Shaping a minibinder against a Bet v I/Major latex protein domain

The binder covers a stretch of the target's β-strands, where exposed isoleucine, leucine, valine and glycine lie among charged and polar side chains, with further charges supplied by helical residues. The target is a Bet v I/Major latex protein domain-containing protein from seed plants, and the sequence here may be just one domain of it.

Target sequence: METMKGEVVLNIPSEKAWEMYRNNEILSKINPDLLSAAEYIQGDGAPGSLRLFKLGPAIRNYVKESVEKIEKVETGRSVTYEVIGGDLKEMYDPYRVTFSFIPIEGDNNVNKCIAEWKAEFKVSAPATPPPEKAKDAALRFLKSFDNFQLSY

Starting binder, 65 residues: MTREEAEAKLEEKEDESSKIIAKMARIVQNYPEDDPAAIKELAKLKAEHKVVKAEIKELEEMLAQ

The binder meets this surface mainly through helix 1, with some help from helix 2. Every structure and binding outcome here is computed, and none is measured. Each trial makes one swap in the binder and is compared with the parent sequence, meaning the best design so far.

1. Binder E14, in helix 1, forms a salt bridge with target R60. Is E14→Y a good or bad idea for binding? A good one: predicted affinity rises, and the swap enters the parent sequence. The tyrosine lies against target R60 and K64, while binder E11 takes over the salt bridge and binder I21 loses touch with target V67. The ring probably suits the long hydrocarbon stems of the two basic residues.

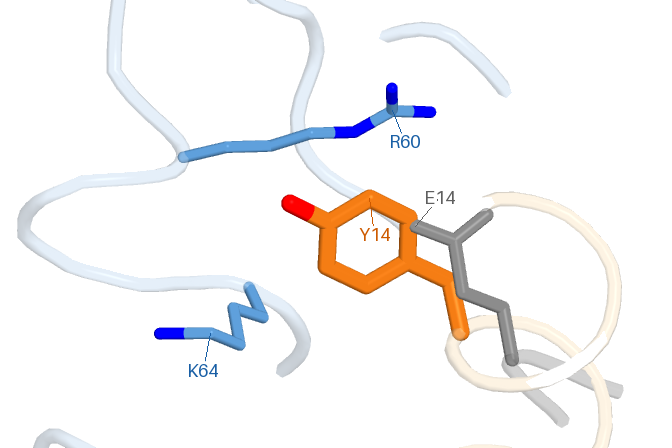
E14→Y beside target R60 and K64, with the old side chain gray, the new one orange and target residues blue. Throughout, dashed lines are the polar contacts of just the one model drawn; the discussion ignores those that don't recur across predictions.

2. Binder R26, in helix 1, only grazes target I41, Q42 and L50. Is binding enhanced by R26→K? No, it is predicted to be essentially unaltered, and the parent stands. Lysine rests on target I41 and hydrogen-bonds to its backbone, and binder K53 pairs with target D87, yet these added contacts bring no evident benefit.

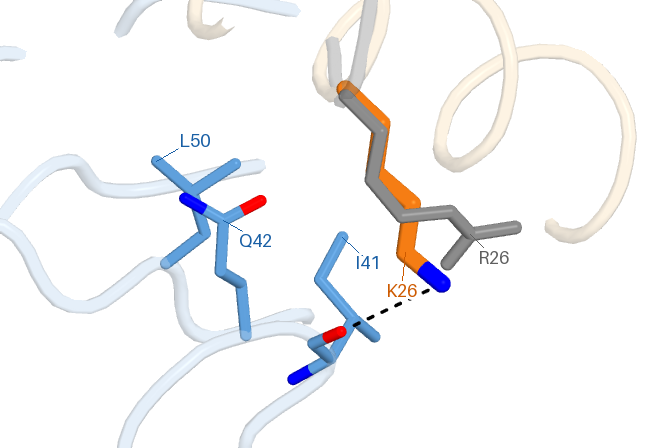
R26→K with target I41, Q42 and L50.

3. Binder S18, in helix 1, touches target K54 and hydrogen-bonds to target E65. With S18→N, is binding predicted to drop? Yes, sharply, so serine stays. The variant cannot be placed reliably on the target. Asparagine is also polar, but may be too large to sit as serine does.

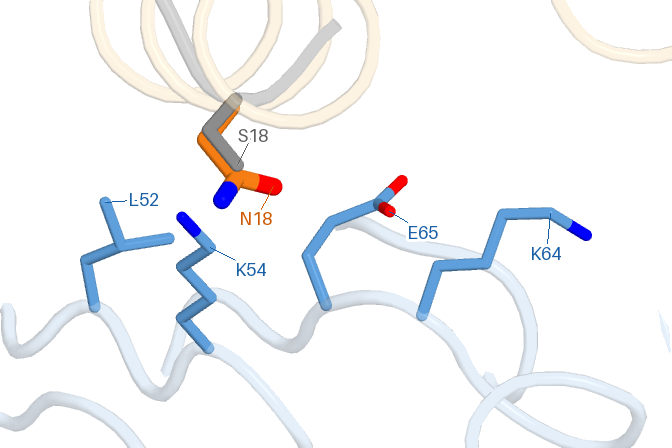
S18→N with target L52, K54, K64 and E65.

4. Binder Q29, in helix 1, lies against target L50 and K69, hydrogen-bonding to K69 and the G48 backbone. Is the binder improved by Q29→Y? It appears not; predicted binding worsens greatly, and the swap is dropped. Tyrosine touches target Q42, G48, L50 and K69 and keeps the backbone bond, but loses the bond to K69. A rigid ring may fit this partly polar spot less well than an amide.

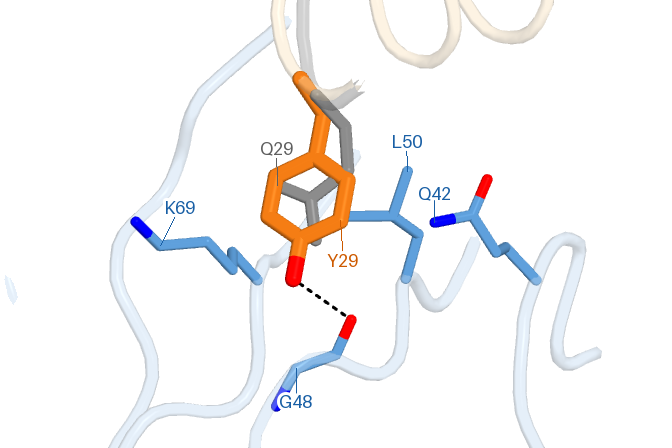
Q29→Y with target Q42, G48, L50 and K69.

5. Binder A25, in helix 1, nestles against target V67 and I84. Does A25→L weaken or strengthen binding? It weakens predicted binding severely, so alanine remains. No dependable binding arrangement emerges. A methyl group probably fills the available space, and leucine would push the helix off the strands.

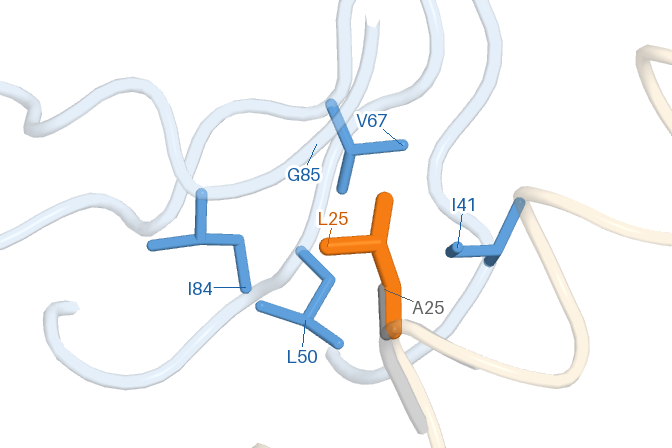
A25→L, laid onto the earlier design's pose, with target I41, L50, V67, I84 and G85.

6. Binder A22, in helix 1, contacts target I41. Is A22→M a good or bad idea? A bad one: predicted binding falls steeply, and the parent is unchanged. The binder's position becomes uncertain. Methionine matches isoleucine in chemistry, so its length is the likelier problem.

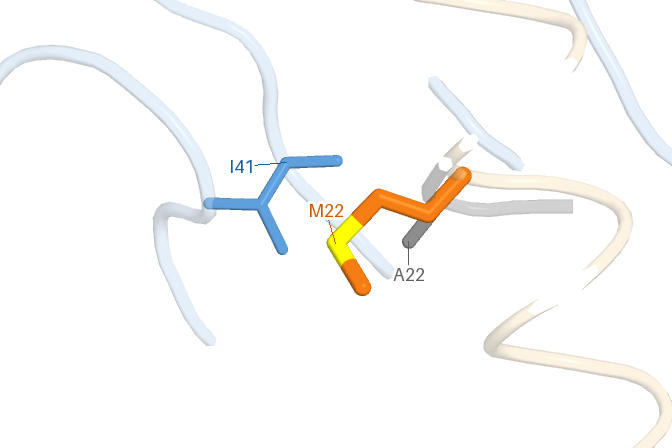
A22→M with target I41.

7. Binder S18 still touches target K54 and hydrogen-bonds to target E65. Does S18→R enhance binding? No, predicted binding is greatly diminished, and serine is kept. Arginine could in principle pair with that glutamate, but no convincing complex is obtained. Its bulk, or its charge beside target K54, may interfere.

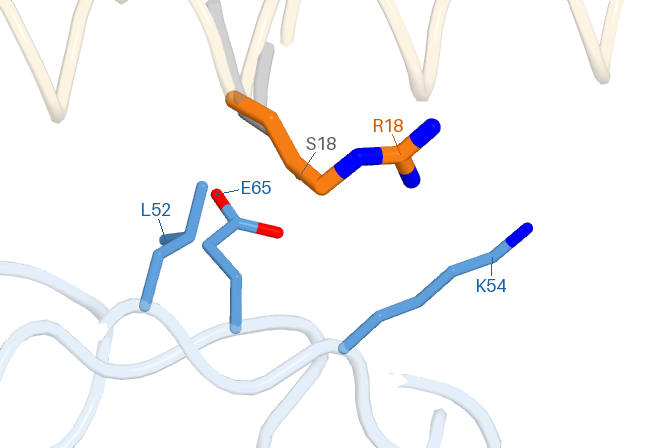
S18→R with target L52, K54 and E65.

8. Binder R26 makes only glancing contact with target I41, Q42 and L50. Suppose R26→L is introduced: is binding predicted to drop? No, it is predicted to rise, and leucine joins the parent sequence. It settles against target I41 and Q42, probably covering their nonpolar atoms better than a flexible, charged side chain. Binder S18 gains packing with target L52 and E65, and binder Q29 bonds to target Q42, while binder E60 loses its salt bridge to target K64.

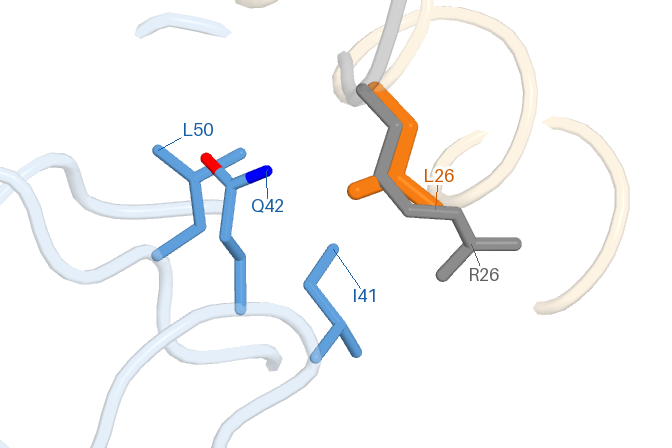
R26→L with target I41, Q42 and L50.

9. Binder L26 now rests on target I41 and Q42. Is the binder improved by L26→I? It appears not; modelled binding worsens, so leucine stays. Isoleucine keeps only the I41 contact, and binder S18 loses its packing with target E65. Branching nearer the backbone seems to cost useful reach.

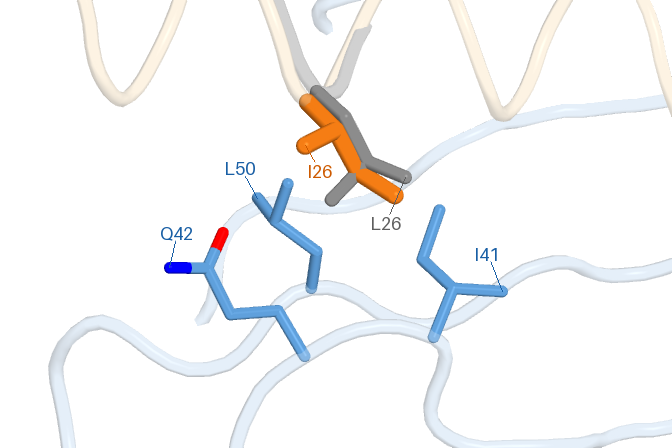
L26→I with target I41, Q42 and L50.

10. Binder E11, in helix 1, forms a salt bridge with target R60. Does E11→W weaken or strengthen binding? It weakens it in the prediction and is discarded. Tryptophan hardly reaches R60. Binder S18 trades its packing against target L52 and E65 for a hydrogen bond to the latter, and binder I21 leaves target G85, suggesting that the bulky ring shifts the helix.

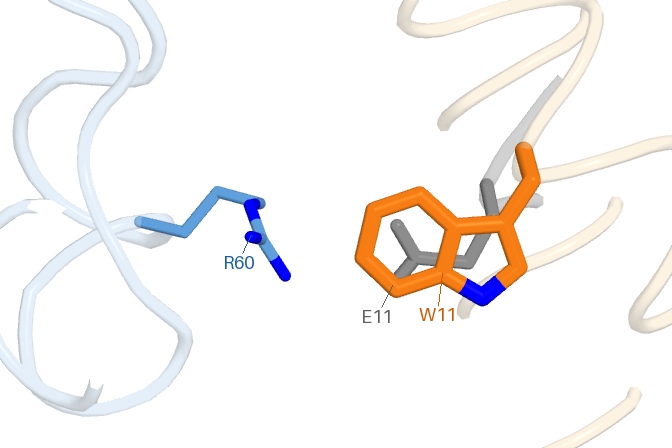
E11→W with target R60.

11. Binder Y14 lies against target R60 and K64. Is Y14→N a good or bad idea? A bad one: expected binding drops a long way, and tyrosine remains. Asparagine merely brushes target R60, K64 and E65. Binder S18 again trades packing for a hydrogen bond, and binder E60 regains its bridge to target K64. The ring's broad surface is probably what is missed.

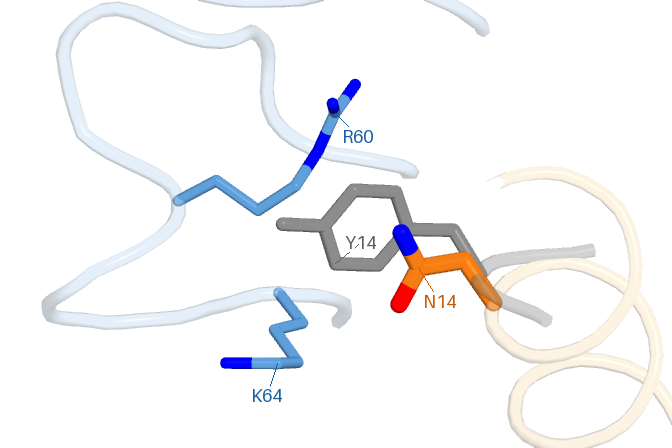
Y14→N with target R60 and K64.

12. Binder Q29 now hydrogen-bonds to target Q42, K69 and the G48 backbone, and rests on L50 and K69. Is binding enhanced by Q29→N? Yes, predicted binding is enhanced, and the swap is carried forward. Asparagine keeps all these contacts except the backbone bond, and binder K53 gains a salt bridge to target D87. The shorter amide may let the binder seat more comfortably.

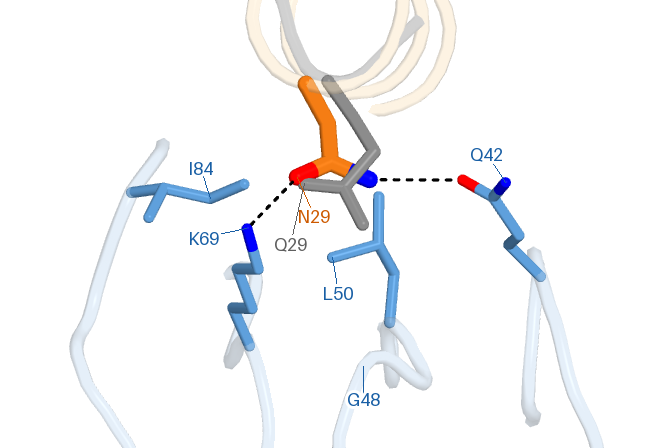
Q29→N with target Q42, G48, L50, K69 and I84.

13. Binder E60, in helix 2, now scarcely meets target K64. With E60→L, is binding predicted to drop? Yes, so glutamate stays. Leucine finds no lasting partner, and the bridge from binder K53 to target D87 disappears. The faint original contact explains little, though longer-range attraction to the target's basic residues may matter.

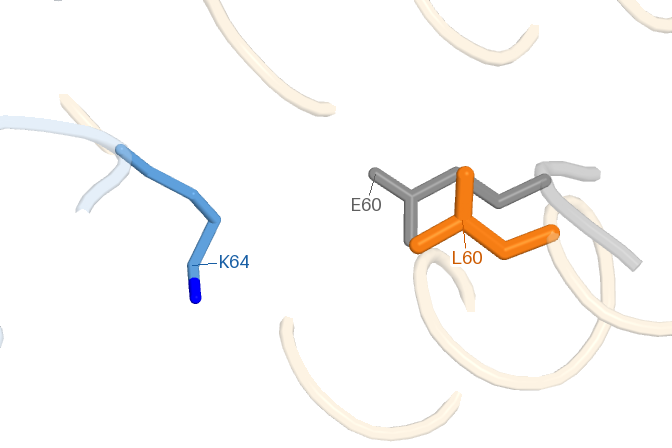
E60→L with target K64.

14. Binder L26 covers target I41 and Q42. Does L26→A improve the binder? Apparently not; computed binding worsens, and the parent stands. Alanine only skims target I41, Q42 and L50, and binder K53 loses its bridge to target D87. A methyl group seems too short here.

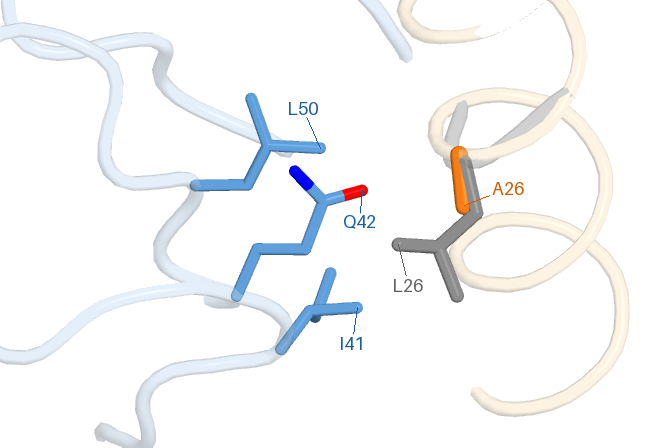
L26→A with target I41, Q42 and L50.

15. In the current parent, binder S18 sits against target K54. Does S18→Y weaken or strengthen binding? It is predicted to weaken it, so serine remains. Tyrosine contacts target K54 and E65, and binder E60 pairs with target K64. These gains do not explain the decline, but a preference for a small residue would fit the asparagine and arginine results too.

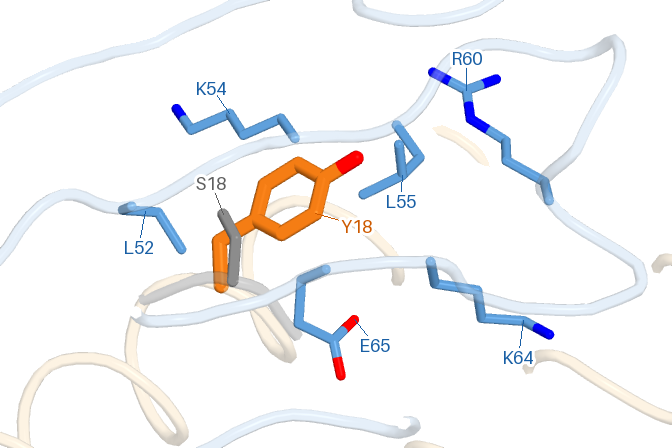
S18→Y with target L52, K54, L55, R60, K64 and E65.

16. Binder E11 still pairs with target R60. Is E11→N a good or bad idea? Neither, really: predicted binding holds steady, and the parent is kept. Asparagine makes no consistent target contact, so the salt bridge looks dispensable. The loss with tryptophan therefore probably reflects the ring more than the missing charge.

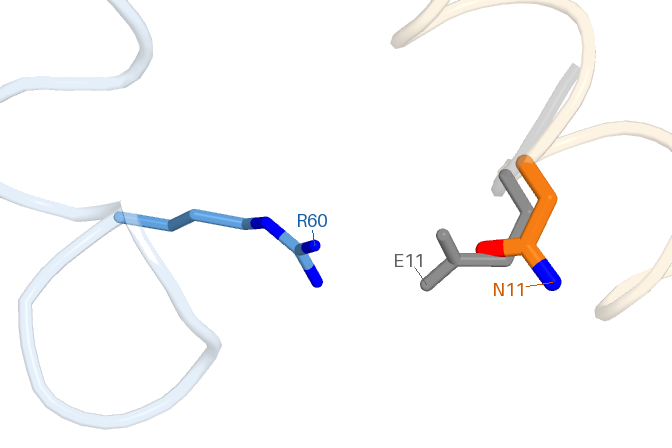
E11→N with target R60.

17. Binder N30, in helix 1, hydrogen-bonds to target Q42. Is binding enhanced by N30→I? No, predicted binding is much diminished, and asparagine stays. Isoleucine has no stable contact with the target. Its side chain cannot hydrogen-bond, which likely accounts for the loss.

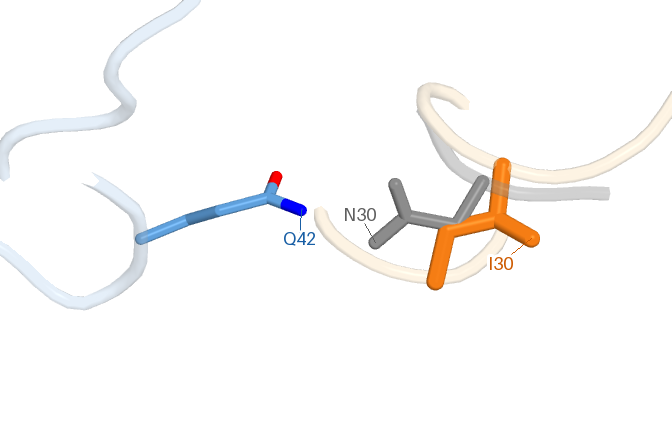
N30→I with target Q42.

The best design overall carries E14→Y + R26→L + Q29→N and is predicted to bind far better than the starting binder.

Final sequence: MTREEAEAKLEEKYDESSKIIAKMALIVNNYPEDDPAAIKELAKLKAEHKVVKAEIKELEEMLAQ

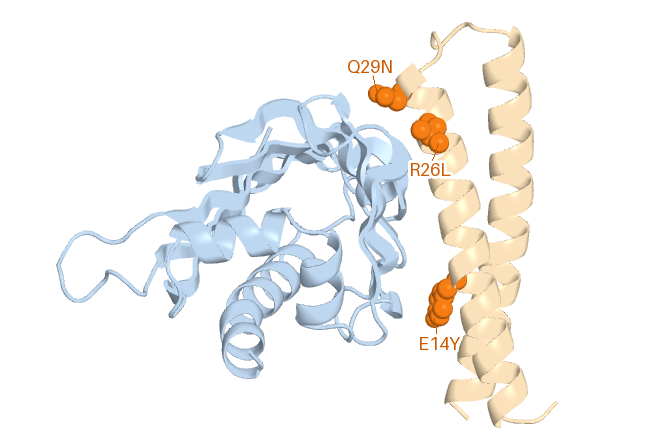
The final complex, with the target pale blue, the binder pale orange and the side chains that differ from the start as orange spheres.

The predictions favor a binder whose helix 1 stays small where it appears to lie closest to the strands: S18 by target K54, A22 on target I41, and A25 on target V67 and I84. On either side they favor larger packing groups, with aromatic Y14 against target R60 and K64 and leucine at 26 against target I41 and Q42. Short amides suit binder positions 29 and 30, where both hydrogen-bond to target Q42 and the former also to target K69.

In the modelled complex, binder D15, S17, I21, K53 and I56 also contact the target, though no trial varies them. Binder E60 is preferred to leucine, whereas position 11 can give up its charge. The predictions argue against enlarging binder residues 18, 22 or 25, placing large rings at 11 or 29, shrinking 14 or 26, introducing β-branching at 26, or removing the polar group at 30.